Point mutations in a minibinder against a YdhG-like protein

The target is a YdhG-like domain-containing protein from Mycobacteriaceae. Its binding site is a patch of strands and loops that mixes aromatic side chains with polar and charged ones, many of them basic. The binder is a helical miniprotein of 89 residues.

Target sequence: MSDSPSAEFLAGLPADTRPIAERLISTIAGHAPFDVAVKWRQLTFAVDGDFDHWVCAVAATKRQVHLAFHFGSLLREPEVGFEPSESKYVRKLRYRSVEDVDEAVVRELVTQALEELPRFKG

Starting binder sequence: SEREDRIRALKELLELARRGREAIEAGDEEEIRRVLREIDELKKEAGRLISDDLFFNLADGAVEFIEEEDAEAVSKSIKNIEEVLEASQ

The predicted pose of the binder on its target:
């Protein structure tokens, strides 16, 4: 636990946003068996070791946490809405407090992403 | 090619990130706003030409750190962009 990529990533985060990231990571990691690695300062979740087609990623700044879905445009948009994006595929959700984390929504988006992965890969 | 377009976008992002860091260090709020606007324009242009997540992840990170006026974090973003460019060329 303490030596995992997730634990090391969390330890390096700002204290104010770390709990938000921890809730997200726990929800994602508990939902499906992912390979996890830090890429470009984001904790990145992939299946079958295929980080070229990563599924989602968590990043934090001093004030907020983002959850990015690599092919988020293929997913049904949640009620809260994705952040505006110029990317064809990447979509993000923004969190500013632990209360903003709706675990059921996160789990549903992860499920959809896993279902869409073969289509995204083509 | 998309590879060439990505390299051009990364070079532009690098220049903008450097301007953003300098503006933060100088306390130049007007220049910070200009840099953020120019990064937004670059992202829109890049969205028509590339689909790779690498550029957009780096650009979004730089924007967030510049908005927070965190010069140290922007310096780390600059280093990451430089490393990606080095590996691409």
């Amino acid at each position: 636990m303490s030596d995992s990529p997730s634990a090391e990533f969390l330890a390096g985060l700002p204290a104010d946003t770390r709990p938000i990231a921890e809730r997200l990571i726990s929800t994602i990691a508990g939902h499906a068996p992912f390979d996890v690695a830090v890429k470009w300062r984001q904790l990145t979740f992939a299946v079958d070791g295929d980080f070229d087609h990563w599924v989602c990623a968590v990043a934090a700044t001093k004030r907020q946490v983002h959850l990015a879905f690599h092919f988020g445009s293929l997913l049904r948009e949640p009620e809260v809405g994705f952040e505006p994006s110029e990317s064809k595929y990447v979509r993000k959700l923004r969190y500013r407090s632990v209360e903003d984390v709706d675990e059921a929504v996160v789990r549903e988006l992860v499920t959809q992403a896993l279902e869409e992965l073969p289509r995204f890969k083509g | 090619s998309e590879r060439e377009d990505r390299i051009r976008a990364l070079k532009e992002l690098l220049e903008l990130a450097r301007r953003g860091r300098e503006a933060i260090e100088a306390g130049d709020e007007e220049e910070i706003r200009r840099v953020l606007r120019e990064i937004d324009e670059l992202k829109k242009e890049a969205g028509r030409l590339i689909s790779d997540d690498l550029f957009f992840n780096l650009a979004d990170g730089a924007v967030e750190f510049i908005e927070e006026e965190d010069a140290e974090a922007v310096s780390k973003s600059i280093k990451n962009i430089e490393e990606v460019l080095e590996a691409s060329q």

The target's strands contribute Gln42, Ala60, His66 and Lys92 to the site. Its loops supply Trp40, Arg41, Trp54, Thr61 to Gln64, His70, and Glu86 to Val90. All structures and binding effects here are computed, not measured, and may be mistaken. Each mutant carries one new mutation and is compared with the incumbent, the best design up to that point. The first incumbent is the starting design, which cannot be placed on the target with confidence.

E64T, in helix 3 of the binder, is predicted to be deleterious. It exchanges a long acidic side chain for a short, β-branched one that is generally less suited to a helix. Neither design has a reliable binding mode, so the loss cannot be traced to a contact.

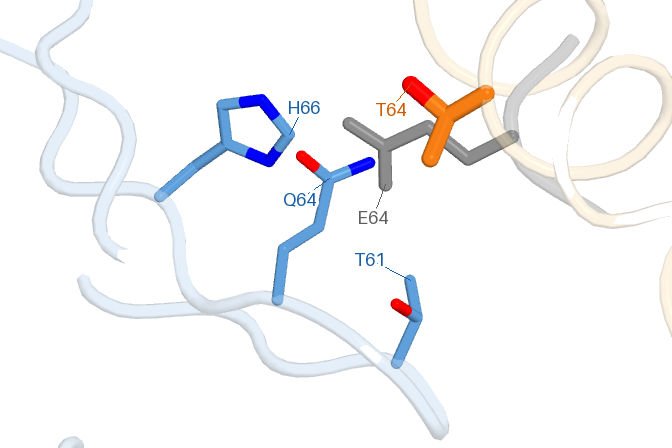
E64T, with the old side chain in gray, the new one in orange, and target Thr61, Gln64 and His66 in blue. In every panel, a dashed line is a polar contact in that particular model; the text goes by what most predictions agree on, which may be fewer bonds.

D60M, one turn earlier in that helix, also comes out behind in the prediction. Methionine removes a negative charge and adds a flexible nonpolar chain, but the complex remains too uncertain to show which change matters.

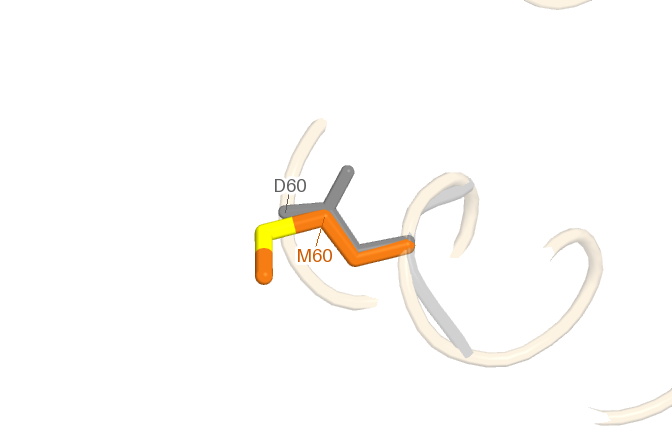
D60M, with the old binder superposed on the new pose and no target residue near enough to draw.

The E68A mutant is expected to be a weaker binder than the incumbent. Alanine suits helices, so the loss of the glutamate side chain is a likelier cause than damage to helix 3, although there is no dependable pose to confirm this.

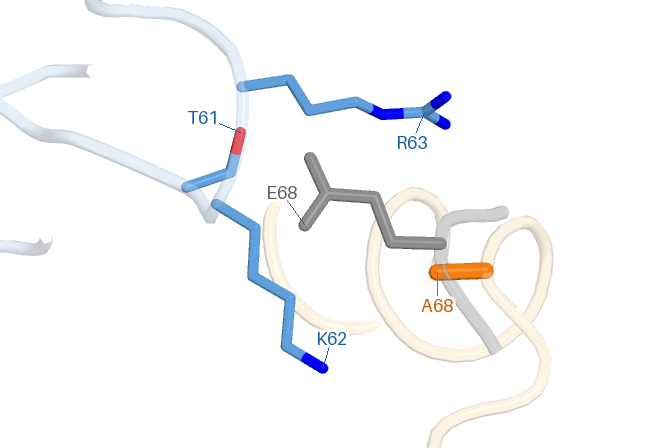
E68A, shown with target Thr61, Lys62 and Arg63.

D60P is predicted to weaken binding, and the binder's placement is again unresolved. Proline lacks a backbone amide hydrogen and may distort helix 3. Since methionine also falls behind here, losing the aspartate could be a cost common to both.

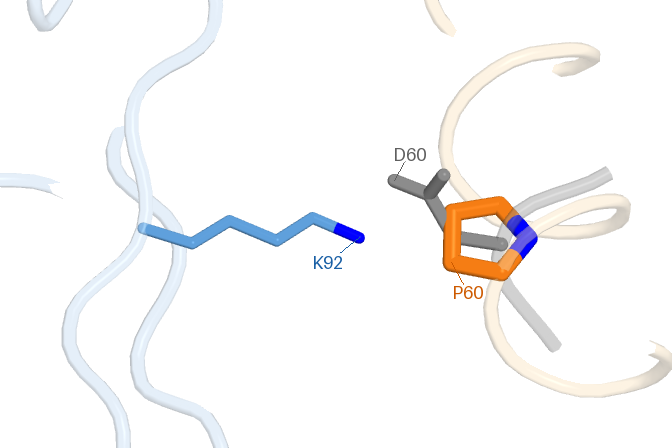
D60P, shown with target Lys92.

S51A, in the loop between binder helices 2 and 3, is predicted to be neutral. It removes only a hydroxyl group and leaves the docking as uncertain as before. The starting design remains the incumbent.

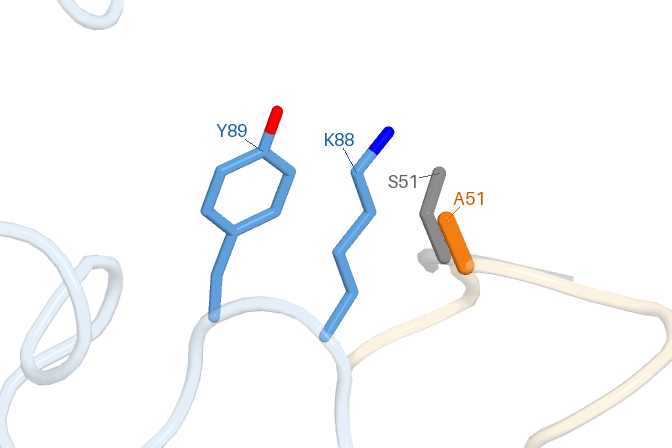
S51A, shown with target Lys88 and Tyr89.

For E68W, the predicted effect is negative. A large aromatic ring and a small methyl group have now both fared worse than glutamate at the end of helix 3. This suggests that the acid matters more than size, though no trustworthy contacts are available to test the idea.

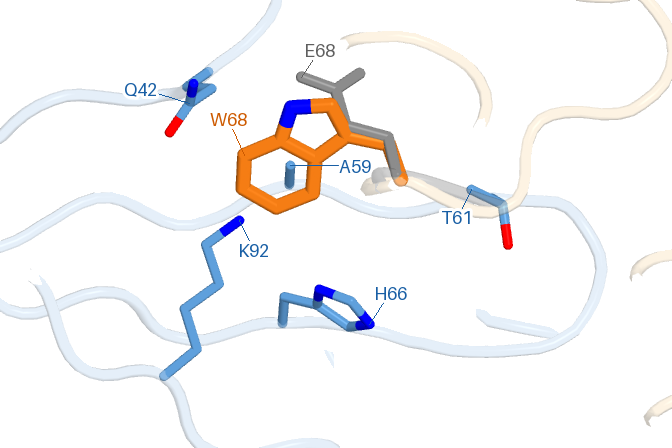
E68W, with the old binder superposed on the new pose, shown with target Gln42, Ala59, Thr61, His66 and Lys92.

G47H comes out behind in the prediction. It puts an imidazole ring at a position in helix 2 that had no side chain. Crowding is conceivable, but the modelled complex is not reliable enough to explain the result.

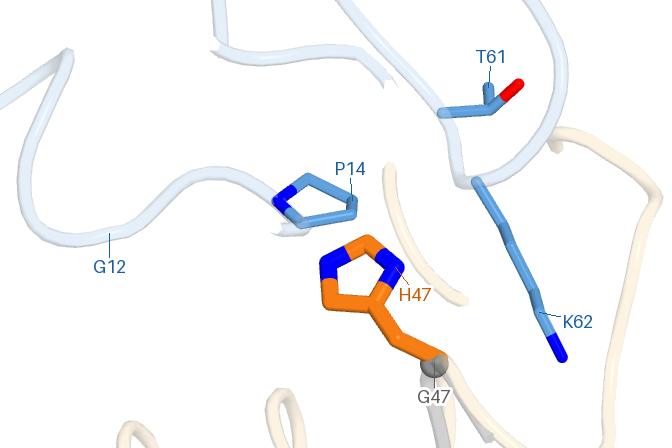
G47H, with the old binder superposed on the new pose, shown with target Gly12, Pro14, Thr61 and Lys62.

D53T, near the start of helix 3, is predicted to be deleterious. Threonine removes the charge while keeping a polar group and adding a branch next to the backbone. This mutant also lacks a settled pose, so the cause stays open.

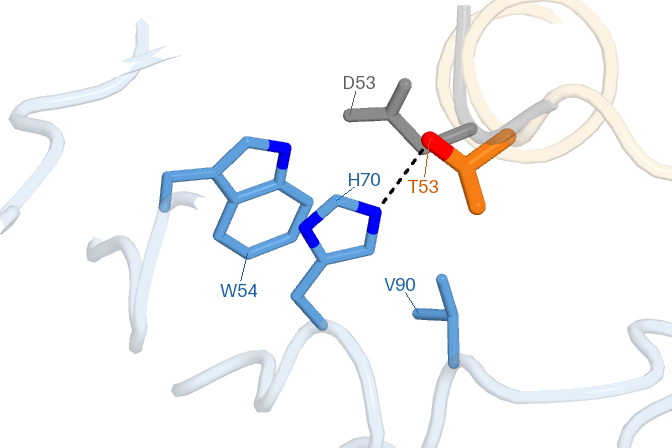
D53T, shown with target Trp54, His70 and Val90.

N80L, in helix 4, is predicted to strengthen binding. The binder now takes a well-defined position, with its Leu80 resting against target Trp40 and Arg41. An indole ring and the aliphatic stem of an arginine offer a largely nonpolar surface, which plausibly suits leucine better than the polar amide of asparagine. Leucine's greater preference for helices may also help. N80L is carried forward in the new incumbent.

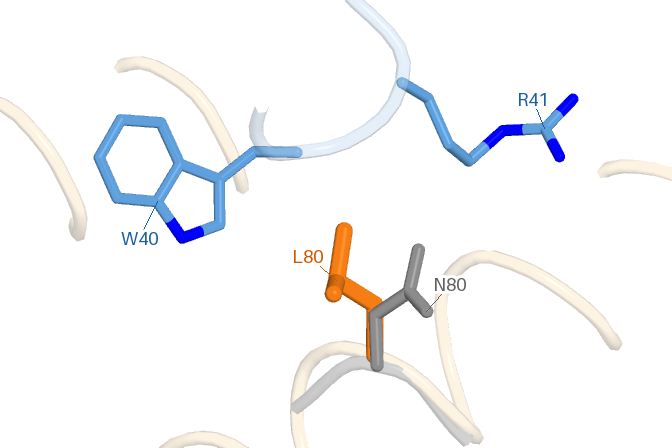
N80L, shown with target Trp40 and Arg41.

On this background, D53S makes essentially no predicted difference. Binder Asp53 forms a hydrogen bond to target His70 and lies against both His70 and Val90, whereas serine only grazes these two and target Trp54. The aspartate's contacts thus appear to bring little net benefit, perhaps because they are offset by the cost of partly removing a charge from water. The mutation is not kept.

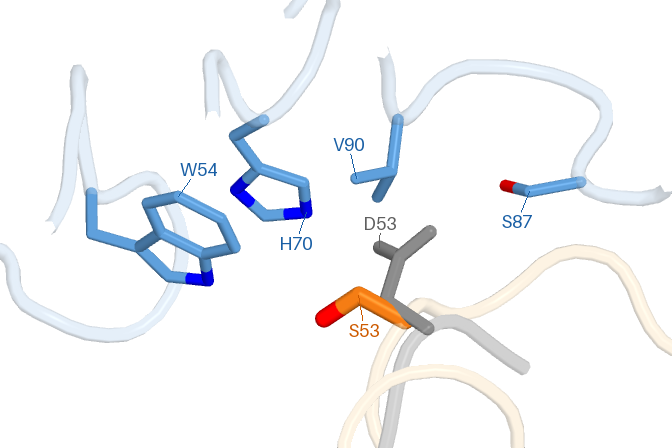
D53S, shown with target Trp54, His70, Ser87 and Val90.

K44H, in helix 2, is likewise predicted to be neutral. Lysine and histidine each make only marginal contact with target Glu86. Although lysine and glutamate carry opposite charges, no salt bridge is modelled between them, so there seems little to lose. The binder retains Lys44.

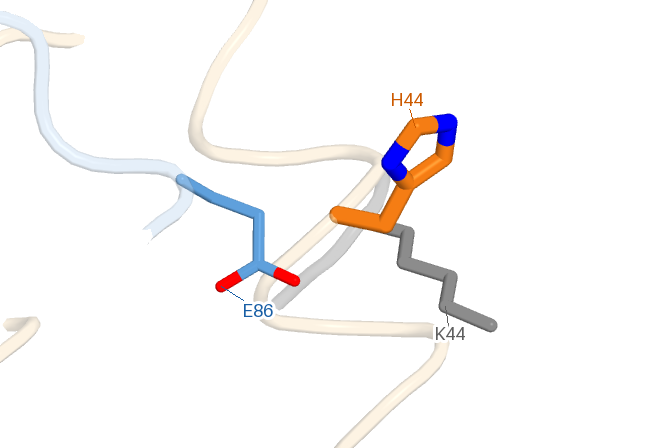
K44H, shown with target Glu86.

D53A is predicted to be strongly beneficial. Alanine gives up the aspartate's hydrogen bond and close packing, and just brushes target Trp54, His70 and Val90. Elsewhere, binder Glu68 loses a hydrogen bond to the backbone of target Arg63. The contacts alone do not explain the gain, especially as serine reaches the same neighbors to no effect. One interpretation is that this partly nonpolar patch prefers a small side chain with no polar group to desolvate, a description that fits alanine but not aspartate, serine or threonine. Alanine may also steady the helix. The incumbent now carries D53A and N80L.

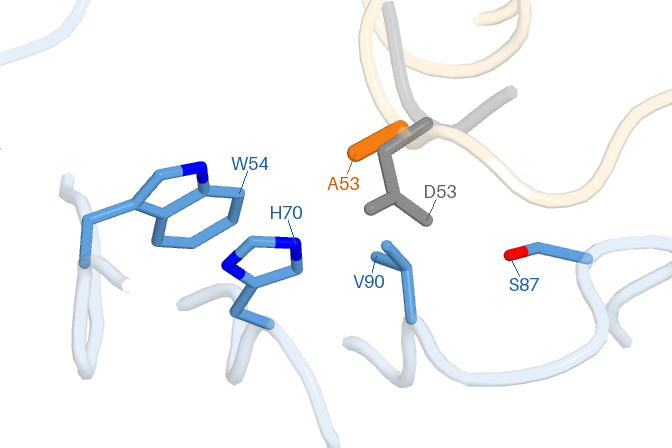
D53A, shown with target Trp54, His70, Ser87 and Val90.

The N57W mutant, altered one turn further along helix 3, is expected to be a much weaker binder. In the incumbent, Asn57 lightly touches target Gln42, Trp54, Val90 and Lys92. With tryptophan there, the binder no longer has a credible placement. The indole is probably too large for the space among these residues.

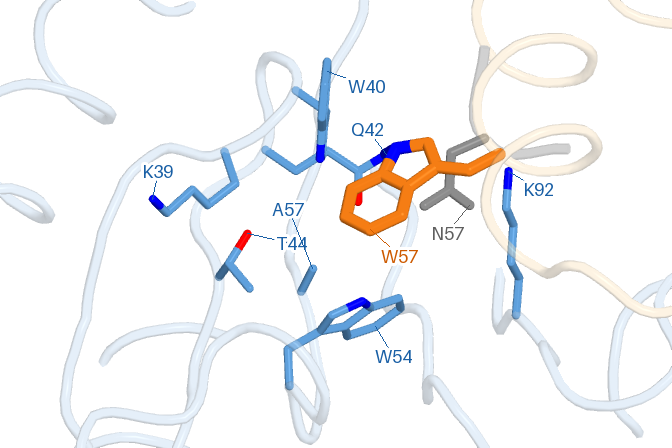
N57W, shown with target Lys39, Trp40, Gln42, Thr44, Trp54, Ala57 and Lys92.

S51Y comes out far behind in the prediction. Both serine and tyrosine sit against target Lys88, so the contacts give no clear reason. Alanine's neutral result in the starting design hints that this binder loop accepts small residues but has difficulty with a bulky ring.

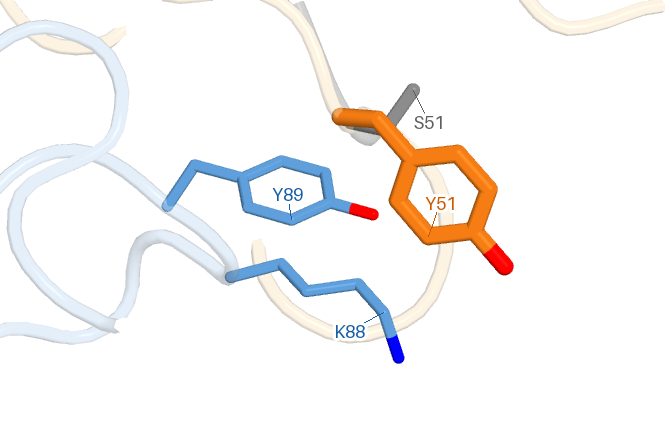
S51Y, shown with target Lys88 and Tyr89.

For N57I, the predicted effect is large and positive. Where asparagine makes only glancing contacts, isoleucine fits closely against target Gln42 and Trp54. The change also extends along the interface: binder Asp60 now presses against target Lys92, and the backbone of binder Ala73 gains a hydrogen bond to target Arg41. The positive charge of binder Lys76 is also no longer close to that of the same arginine. A medium-sized hydrophobic side chain seems to fill a space that asparagine leaves loose and tryptophan overfills, letting helices 3 and 4 seat better. N57I joins the incumbent.

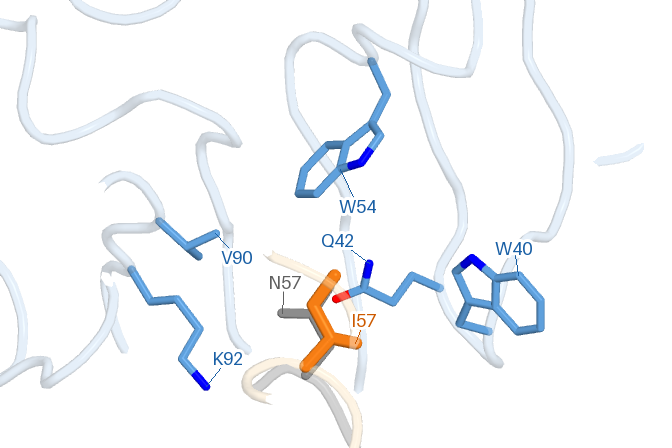
N57I, shown with target Trp40, Gln42, Trp54, Val90 and Lys92.

A53L is predicted to weaken binding greatly. Leucine makes fuller contact with target His70 and Val90 than alanine does, but other parts of the interface suffer. Binder Ile57 loses its packing with target Gln42, binder Asp60 loses its packing with target Lys92, and binder Lys76 again brings its charge near target Arg41. The larger side chain probably props up the start of helix 3, undoing much of the fit that came with N57I. Ala53 is retained.

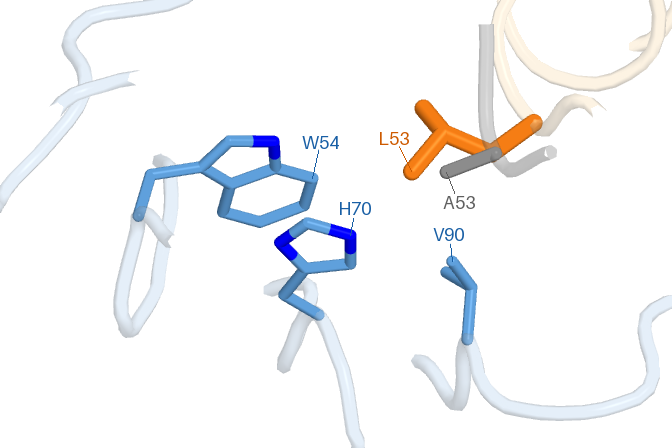
A53L, shown with target Trp54, His70 and Val90.

The best design overall combines D53A, N57I and N80L. It has a confidently modelled interface and is expected to be a much stronger binder than the starting design.

Final binder sequence: SEREDRIRALKELLELARRGREAIEAGDEEEIRRVLREIDELKKEAGRLISDALFFILADGAVEFIEEEDAEAVSKSIKLIEEVLEASQ

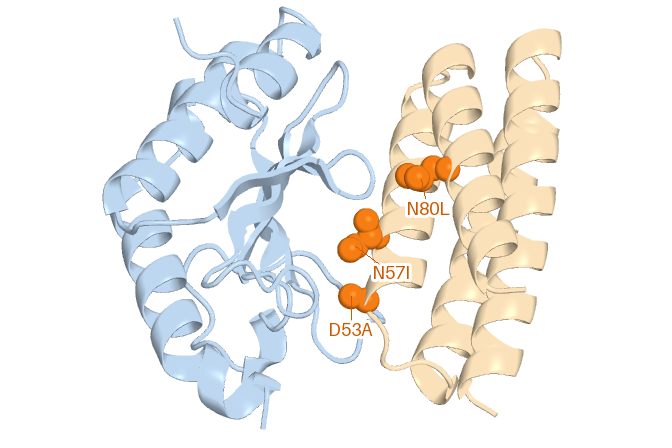
The whole final complex, with the target in pale blue, the binder in pale orange, and the side chains that differ from the start as orange spheres.

Against this target, the predictions favor nonpolar side chains of well-matched size at three binder positions. Leucine at 80 covers target Trp40 and Arg41, isoleucine at 57 meets target Gln42 and Trp54, and a small alanine at 53 lies beside target His70 and Val90. Other hydrophobic binder residues, untested by mutation, extend this surface: Leu54 against target Trp40, Phe56 against target Glu86 and Ser87, and Phe65 against target Arg41 and Thr61.

The favored design meets the basic and polar parts of the site with acidic residues. Binder Asp60 and Asp70 form salt bridges with target Lys92 and Lys62, respectively. Binder Glu64 hydrogen-bonds to target His66, and binder Glu68 to target Thr61 and the backbone of Lys62. These contacts may explain why replacements at 60, 64 and 68 are predicted to be deleterious, although those mutants had no reliable pose. The predictions argue for keeping these acids, and for avoiding histidine at binder position 47, large aromatics at 51 and 57, and leucine or threonine at 53, where a closer local contact can come at the expense of the wider fit.